# A helical minibinder against a KilA-N domain protein

The starting design is a 79-residue, three-helix minibinder that lays its second helix along the KilA-N domain-containing protein of Alcaligenes xylosoxydans xylosoxydans. No experiment stands behind any of this: structures and binding effects are all computed.

Target: MPSALIIEPGDDRVPADVREMFLCAEAGDGFFYATGIAKRYGKEPHEWLRLPKTSEWLAAVSRYYEIPVDQCVRTKRGGEGKGTWLHRALRGPFAQWLDVDLSVWVDMQRAEAWKHLISSGEFSAALEMFAAIEKAGATNV

Starting binder: SLKEGVKELERLVRAFLKAFKRLKKLVKASRPGEYSPETRAVIRKVKRLFRLVDEATIELWPFPEVREEVVAIIHLGDQ

Binder Phe50, on helix 2, nestles among target Trp114, Leu117, Phe123, Ala126, Leu127 and Phe130. Further along, binder Glu55 and Glu59 face target arginines. Helix 1 covers the target from Glu122 to Met129, and helix 3 meets the loop at target Ser120. Each mutant is compared with the baseline, the best design so far.

## The flanks

The first mutant has methionine in place of both Phe16 and Phe63, proline in place of Gly33 and serine in place of Thr57. The phenylalanines touch target Phe123 and Ala126, and Glu20, respectively; Gly33 grazes target Ala136 and Thr57 meets target Ala113. In a word, the prediction is neutral. Met16 keeps only Phe123, Met63 shifts to target Leu23, and the other two make no lasting contact.

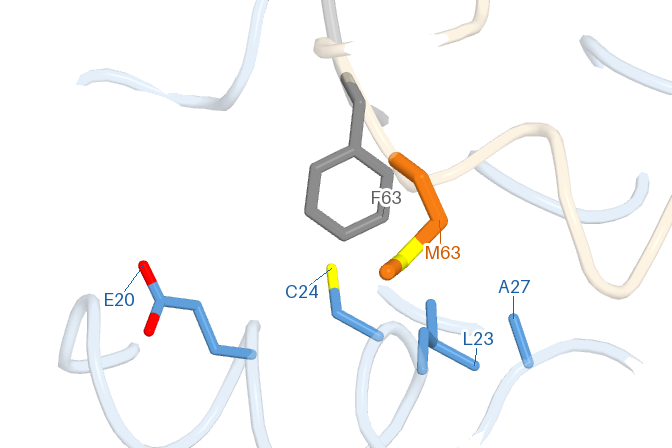
Methionine in place of Phe63 near target Glu20 and Leu23, with the old side chain gray, the new one orange and target residues blue. Only one of the repeated predictions is pictured each time, with dashes for its possible hydrogen bonds; the text follows the consensus of the predictions, so the two can differ.

Next comes leucine in place of Phe20, which lies across target Glu122, Ala125, Ala126 and Met129. The predicted hold tightens, making this the baseline. Leucine keeps only Glu122 and Ala126, so local contacts don't explain the gain. A slight reseating may, since binder Arg44 and Arg51 pick up target Glu66 and Tyr64.

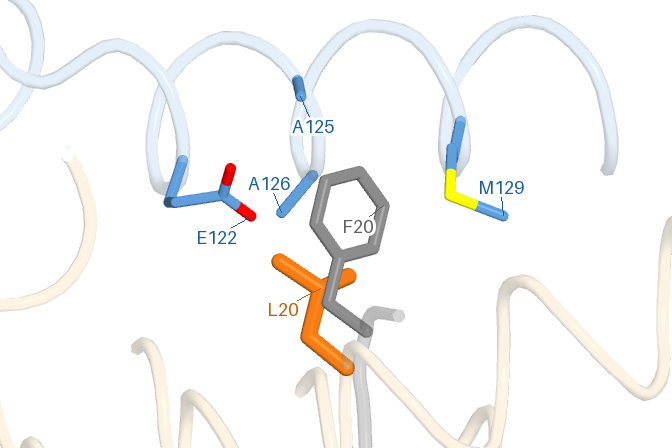
Leucine in place of Phe20, beside target Glu122, Ala126 and Met129.

## Along helix 2

Now alanine stands in place of Glu8, glutamate in place of both Arg44 and Val53, and serine in place of Pro62. The originals touch, in order, target Ala27, Glu66, Phe123 and the Trp105/Gln109 pair. Together the mutations hurt predicted binding badly, and the model cannot place the binder reliably. Charge against Phe123 and repulsion from Glu66 are both plausible causes.

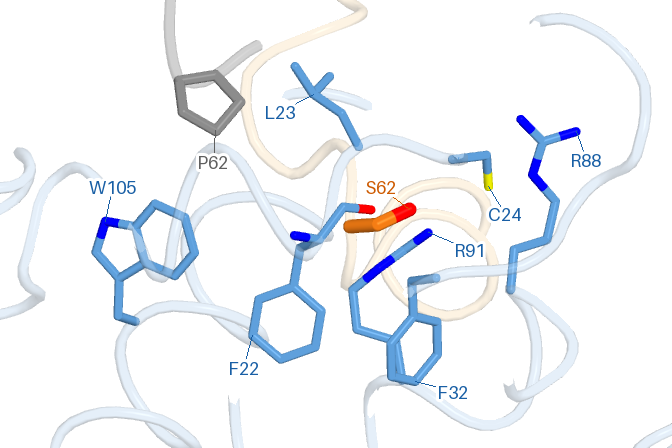
Serine in place of Pro62, laid onto the baseline's pose near target Arg91 and Trp105.

Another mutant has alanine in place of Gly33, arginine in place of Lys47, proline in place of Leu52 and lysine in place of Glu59. Gly33 skims the target, Lys47 pairs with target Glu134, Leu52 touches target Tyr65, and Glu59 bridges to target Arg88 and Arg91. According to the prediction, it binds far worse than the baseline. Those salt bridges vanish and Pro52 loses contact. I suspect both the charge reversal and the mid-helix proline.

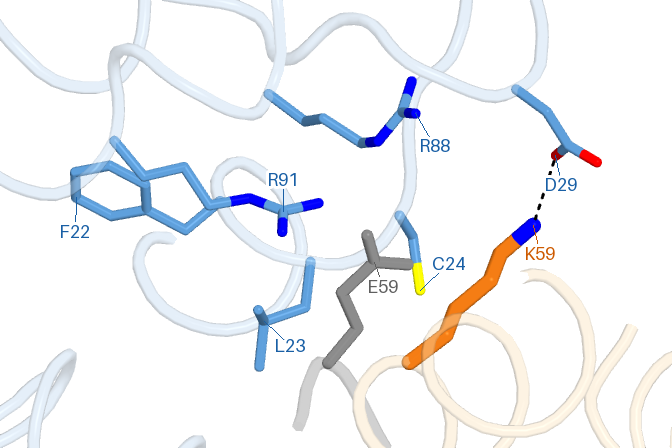
Lysine in place of Glu59, near target Arg88 and Arg91.

Then we have glutamine in place of Glu55, which hydrogen-bonds to target Tyr65 and pairs with target Arg91 and Arg110. The modelled interface binds about the same. Glutamine still lies against target Arg88 and hydrogen-bonds to Arg91, so the charge seems dispensable.

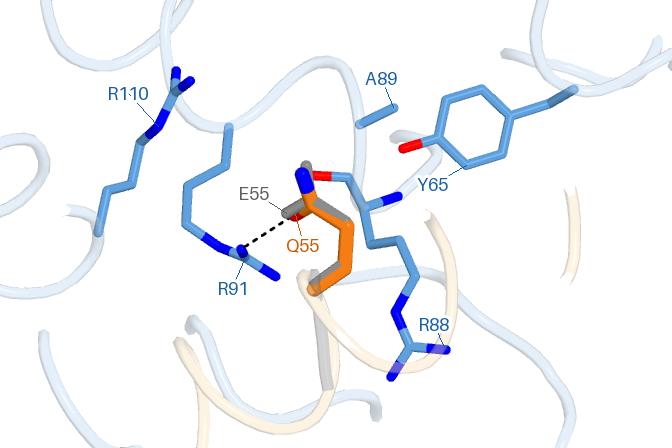
Glutamine in place of Glu55, among target Tyr65, Arg88, Arg91 and Arg110.

The next mutant has isoleucine in place of both Leu2 and Leu23, phenylalanine in place of Leu20, and glycine in place of Asp54. The leucines touch target Leu23, Met129, and Glu122 with Ala126, respectively; Asp54 meets target Arg110 and Leu117. I'd sum up the prediction as worse. Phe20 regains its wider footprint, but Ile2 pulls back and Gly54 loses the Arg110 salt bridge. Glycine may also soften the helix.

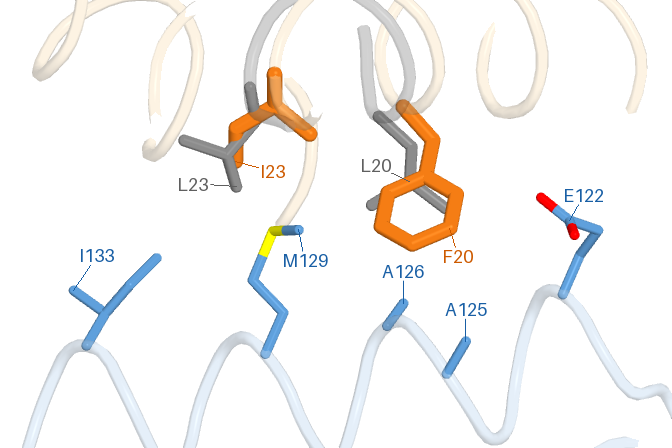
Phenylalanine in place of Leu20 and isoleucine in place of Leu23, near target Ala126 and Met129.

Now take lysine in place of Val53, tryptophan in place of Glu55 and isoleucine in place of Leu60. Val53 rests on target Phe123, Glu55 sits among the arginines, and Leu60 brushes target Leu23. The predicted hold loosens drastically, leaving no trustworthy placement. Both mutants with a charge at binder position 53 behave this way, though the bulky tryptophan could also be responsible here.

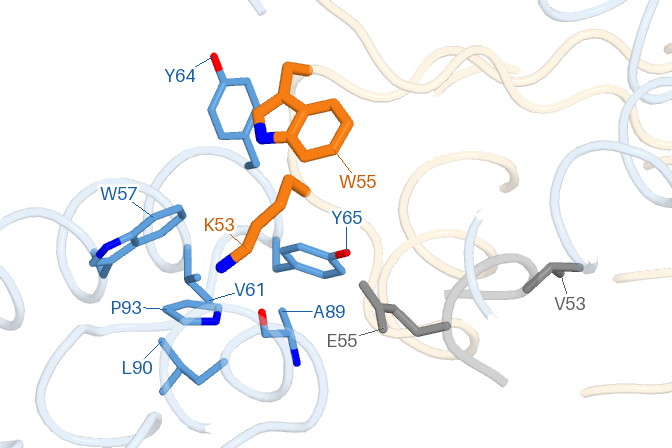
Tryptophan in place of Glu55 and lysine in place of Val53, laid onto the baseline's pose near target Tyr64 and Tyr65.

Next are phenylalanine in place of Asp54, glutamine in place of Ala56 and threonine in place of Ile58. Asp54 pairs with target Arg110, Ala56 scarcely reaches target Arg88, and Ile58 touches target Gln109 and Arg110. The set helps predicted binding and becomes the baseline. Phe54 spreads over target Arg110, Ala113, Trp114 and Leu117, Gln56 hydrogen-bonds to Arg88, and Thr58 keeps the old partners. Burying that largely nonpolar patch probably outweighs the lost salt bridge, although no mutation is tested alone.

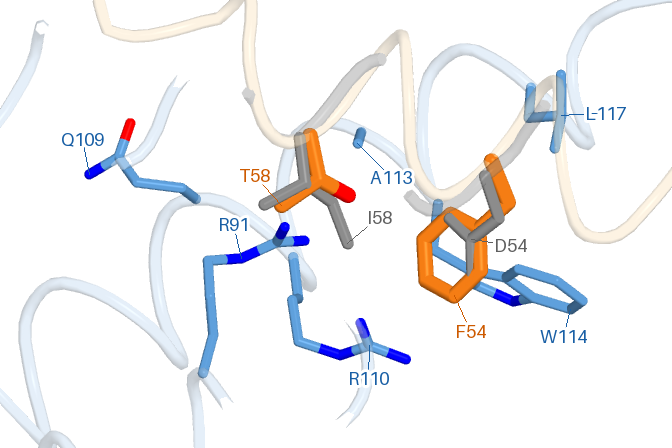
Phenylalanine in place of Asp54 and threonine in place of Ile58, against target Gln109, Arg110, Trp114 and Leu117.

## The salt bridges

Consider asparagine in place of Lys24, which pairs with target Glu122 and leans on target Met129. This mutant is predicted to bind much like the baseline. The salt bridge goes and Met129 is only grazed, suggesting that this pairing contributes little.

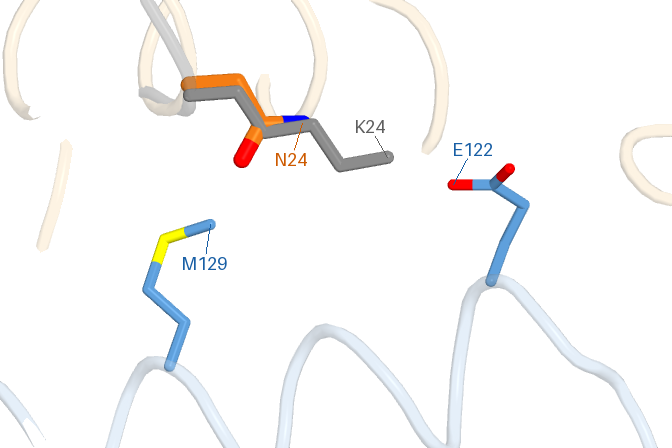
Asparagine in place of Lys24, near target Glu122 and Met129.

Then comes histidine in place of Glu59, which bridges to target Arg88 and Arg91 and hydrogen-bonds to the backbone of target Cys24. The computed interface binds far worse. Histidine manages a hydrogen bond to Arg91, but both bridges are lost, as are those from binder Arg48 and Arg51 to target Asp29. This lone mutation, consistent with the earlier lysine, argues that the site needs a negative charge.

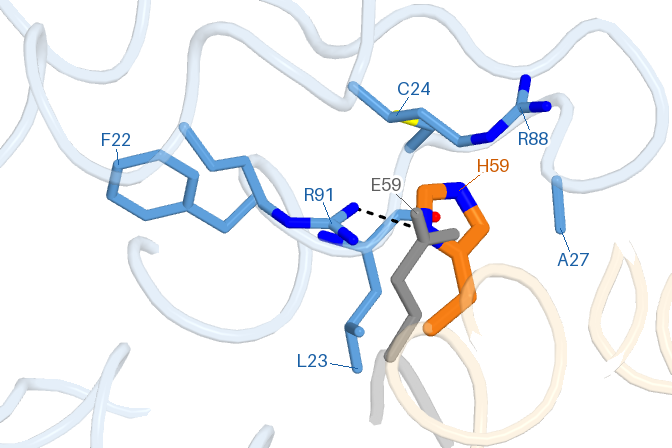
Histidine in place of Glu59, near target Cys24, Arg88 and Arg91.

## The aromatic patch

This mutant has tyrosine in place of Phe16, glutamate in place of Leu52 and tryptophan in place of Leu60. Phe16 touches target Phe123 and Ala126, Leu52 lies against target Gly28 and Asp29, and Leu60 skims target Leu23. The predicted verdict is far worse. Tyr16 hydrogen-bonds to the target Glu122 backbone and Trp60 reaches Leu23, but Glu52 disengages and the Asp29 bridges break. Repulsion between the two acids is a reasonable guess.

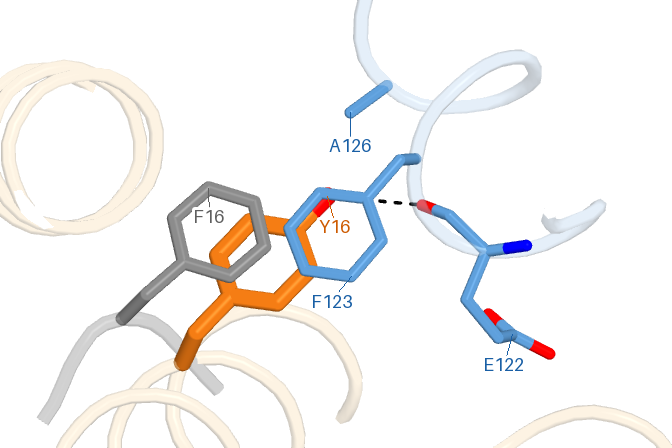
Tyrosine in place of Phe16, beside target Glu122, Phe123 and Ala126.

Next, methionine stands in place of each of Phe16, Phe54 and Ile74, with tyrosine in place of Phe50. All four line the nonpolar surface around target Leu117 and Phe123. The modelled hold loosens greatly. Tyr50 hydrogen-bonds to the Phe123 backbone but loses target Trp114, Met54 loses target Arg110 and Ala113, and Met74 leaves Phe123. Met16 appeared earlier in a neutral mutant, so I lean toward the other three as causes.

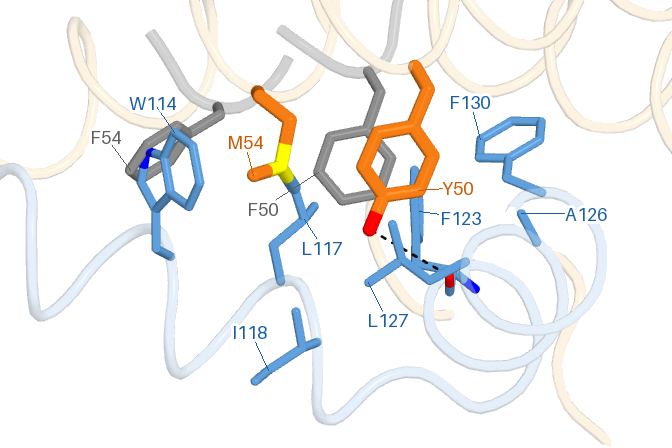
Tyrosine in place of Phe50 and methionine in place of Phe54, among target Trp114, Leu117 and Phe123.

Then come threonine in place of Phe16, phenylalanine in place of Ile43 and tyrosine in place of Phe63. The originals touch target Phe123 and Ala126, Ile133, and Arg19, Glu20 and Leu23, respectively. These mutations hurt predicted binding severely. Thr16 and Tyr63 hardly reach the target. Phe43 adds target Phe130 and Glu134, but binder Phe50 loses target Leu117 and Ala126, so extra bulk at the edge may pry at the centre.

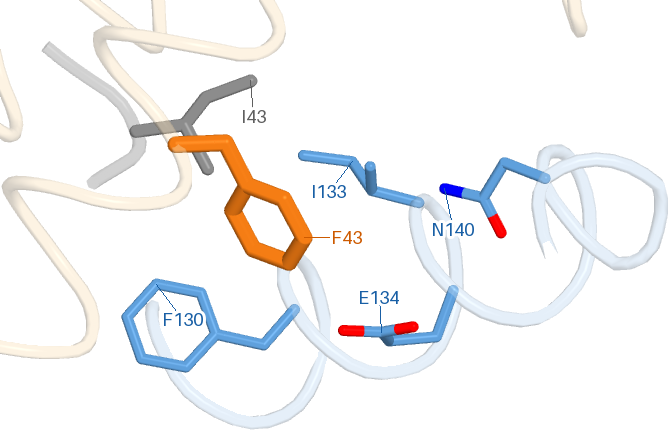
Phenylalanine in place of Ile43, near target Phe130, Ile133 and Glu134.

## Helix 1 and the rim

Now we have serine in place of Ala19, phenylalanine in place of Leu20, glycine in place of Pro62 and aspartate in place of Glu68. Ala19 and Glu68 make no lasting contact, Leu20 touches target Glu122 and Ala126, and Pro62 meets target Arg19, Trp105 and Gln109. The mutant is predicted to bind better and becomes the baseline. Phe20 recovers target Ala125 and Met129, while Gly62 keeps only a backbone hydrogen bond to Arg19. Since leucine won at position 20 earlier, either the preference depends on context or the other mutations supply the gain.

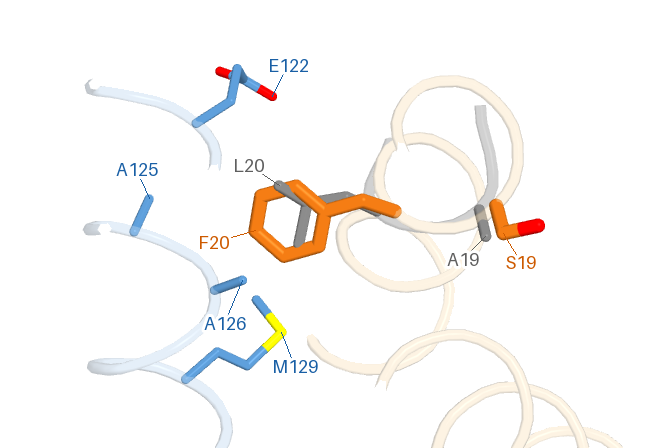
Phenylalanine in place of Leu20 and serine in place of Ala19, near target Glu122, Ala125 and Met129.

Next is alanine in place of Lys24, which still meets target Glu122 and Met129. The predicted interface binds no differently. As with asparagine, the salt bridge disappears at no evident cost.

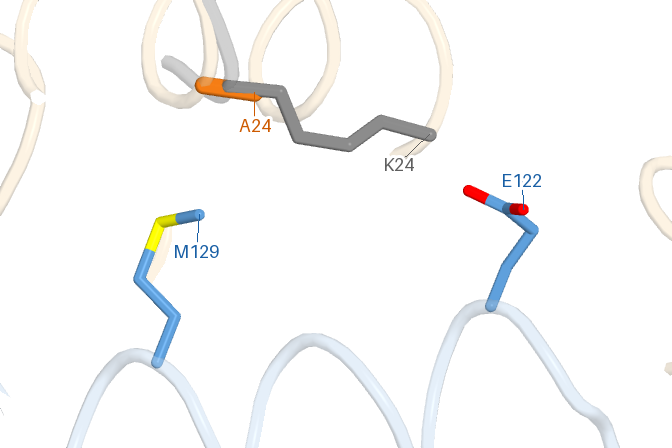
Alanine in place of Lys24, near target Glu122 and Met129.

Then comes alanine in place of Ile43, which rests against target Ile133. In a word, the prediction is neutral. Alanine only brushes the target, while binder Tyr35 picks up target Ala136, perhaps compensating.

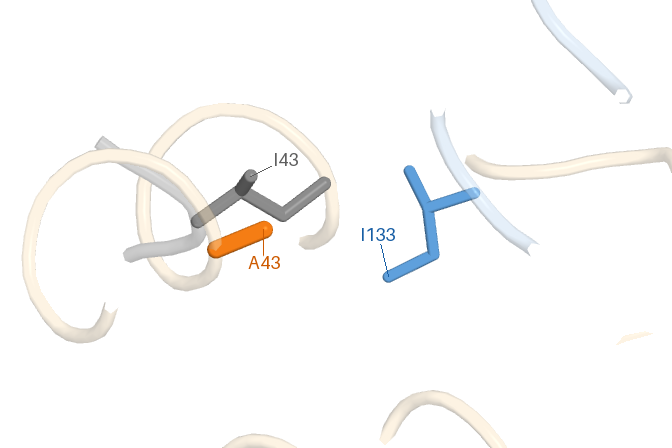
Alanine in place of Ile43, beside target Ile133.

## The whole interface

The best design carries Ser19, Phe54, Gln56, Thr58, Gly62 and Asp68, with Phe20 restored. It is predicted to bind far better than the start, with a confidently modelled interface.

Final binder: SLKEGVKELERLVRAFLKSFKRLKKLVKASRPGEYSPETRAVIRKVKRLFRLVFEQTTELWGFPEVRDEVVAIIHLGDQ

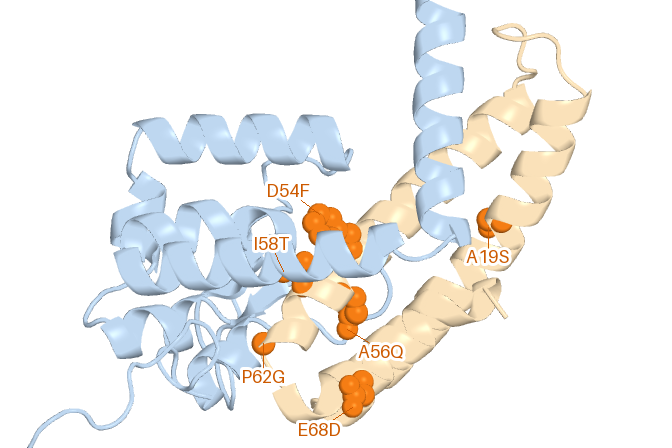
The final complex, with the target pale blue, the binder pale orange and side chains that differ from the start as orange spheres.

The predictions favor a nonpolar centre, with binder Phe50, Val53, Phe54 and Ile74, flanked by Phe16, covering target Trp114, Leu117 and Phe123. Binder position 20 takes leucine or phenylalanine. The clearest single requirement is an acid at binder position 59, facing target Arg88 and Arg91, supported by polar residues at 55 and 56. Binder Lys24, Ile43 and the charge of Glu55 each look dispensable.

The predictions argue against histidine or lysine at binder position 59. More tentatively, since these came only in combinations, they disfavor charge at 53, proline or glutamate at 52, tyrosine at 50, glycine or methionine at 54, and large aromatics at 43 or 55.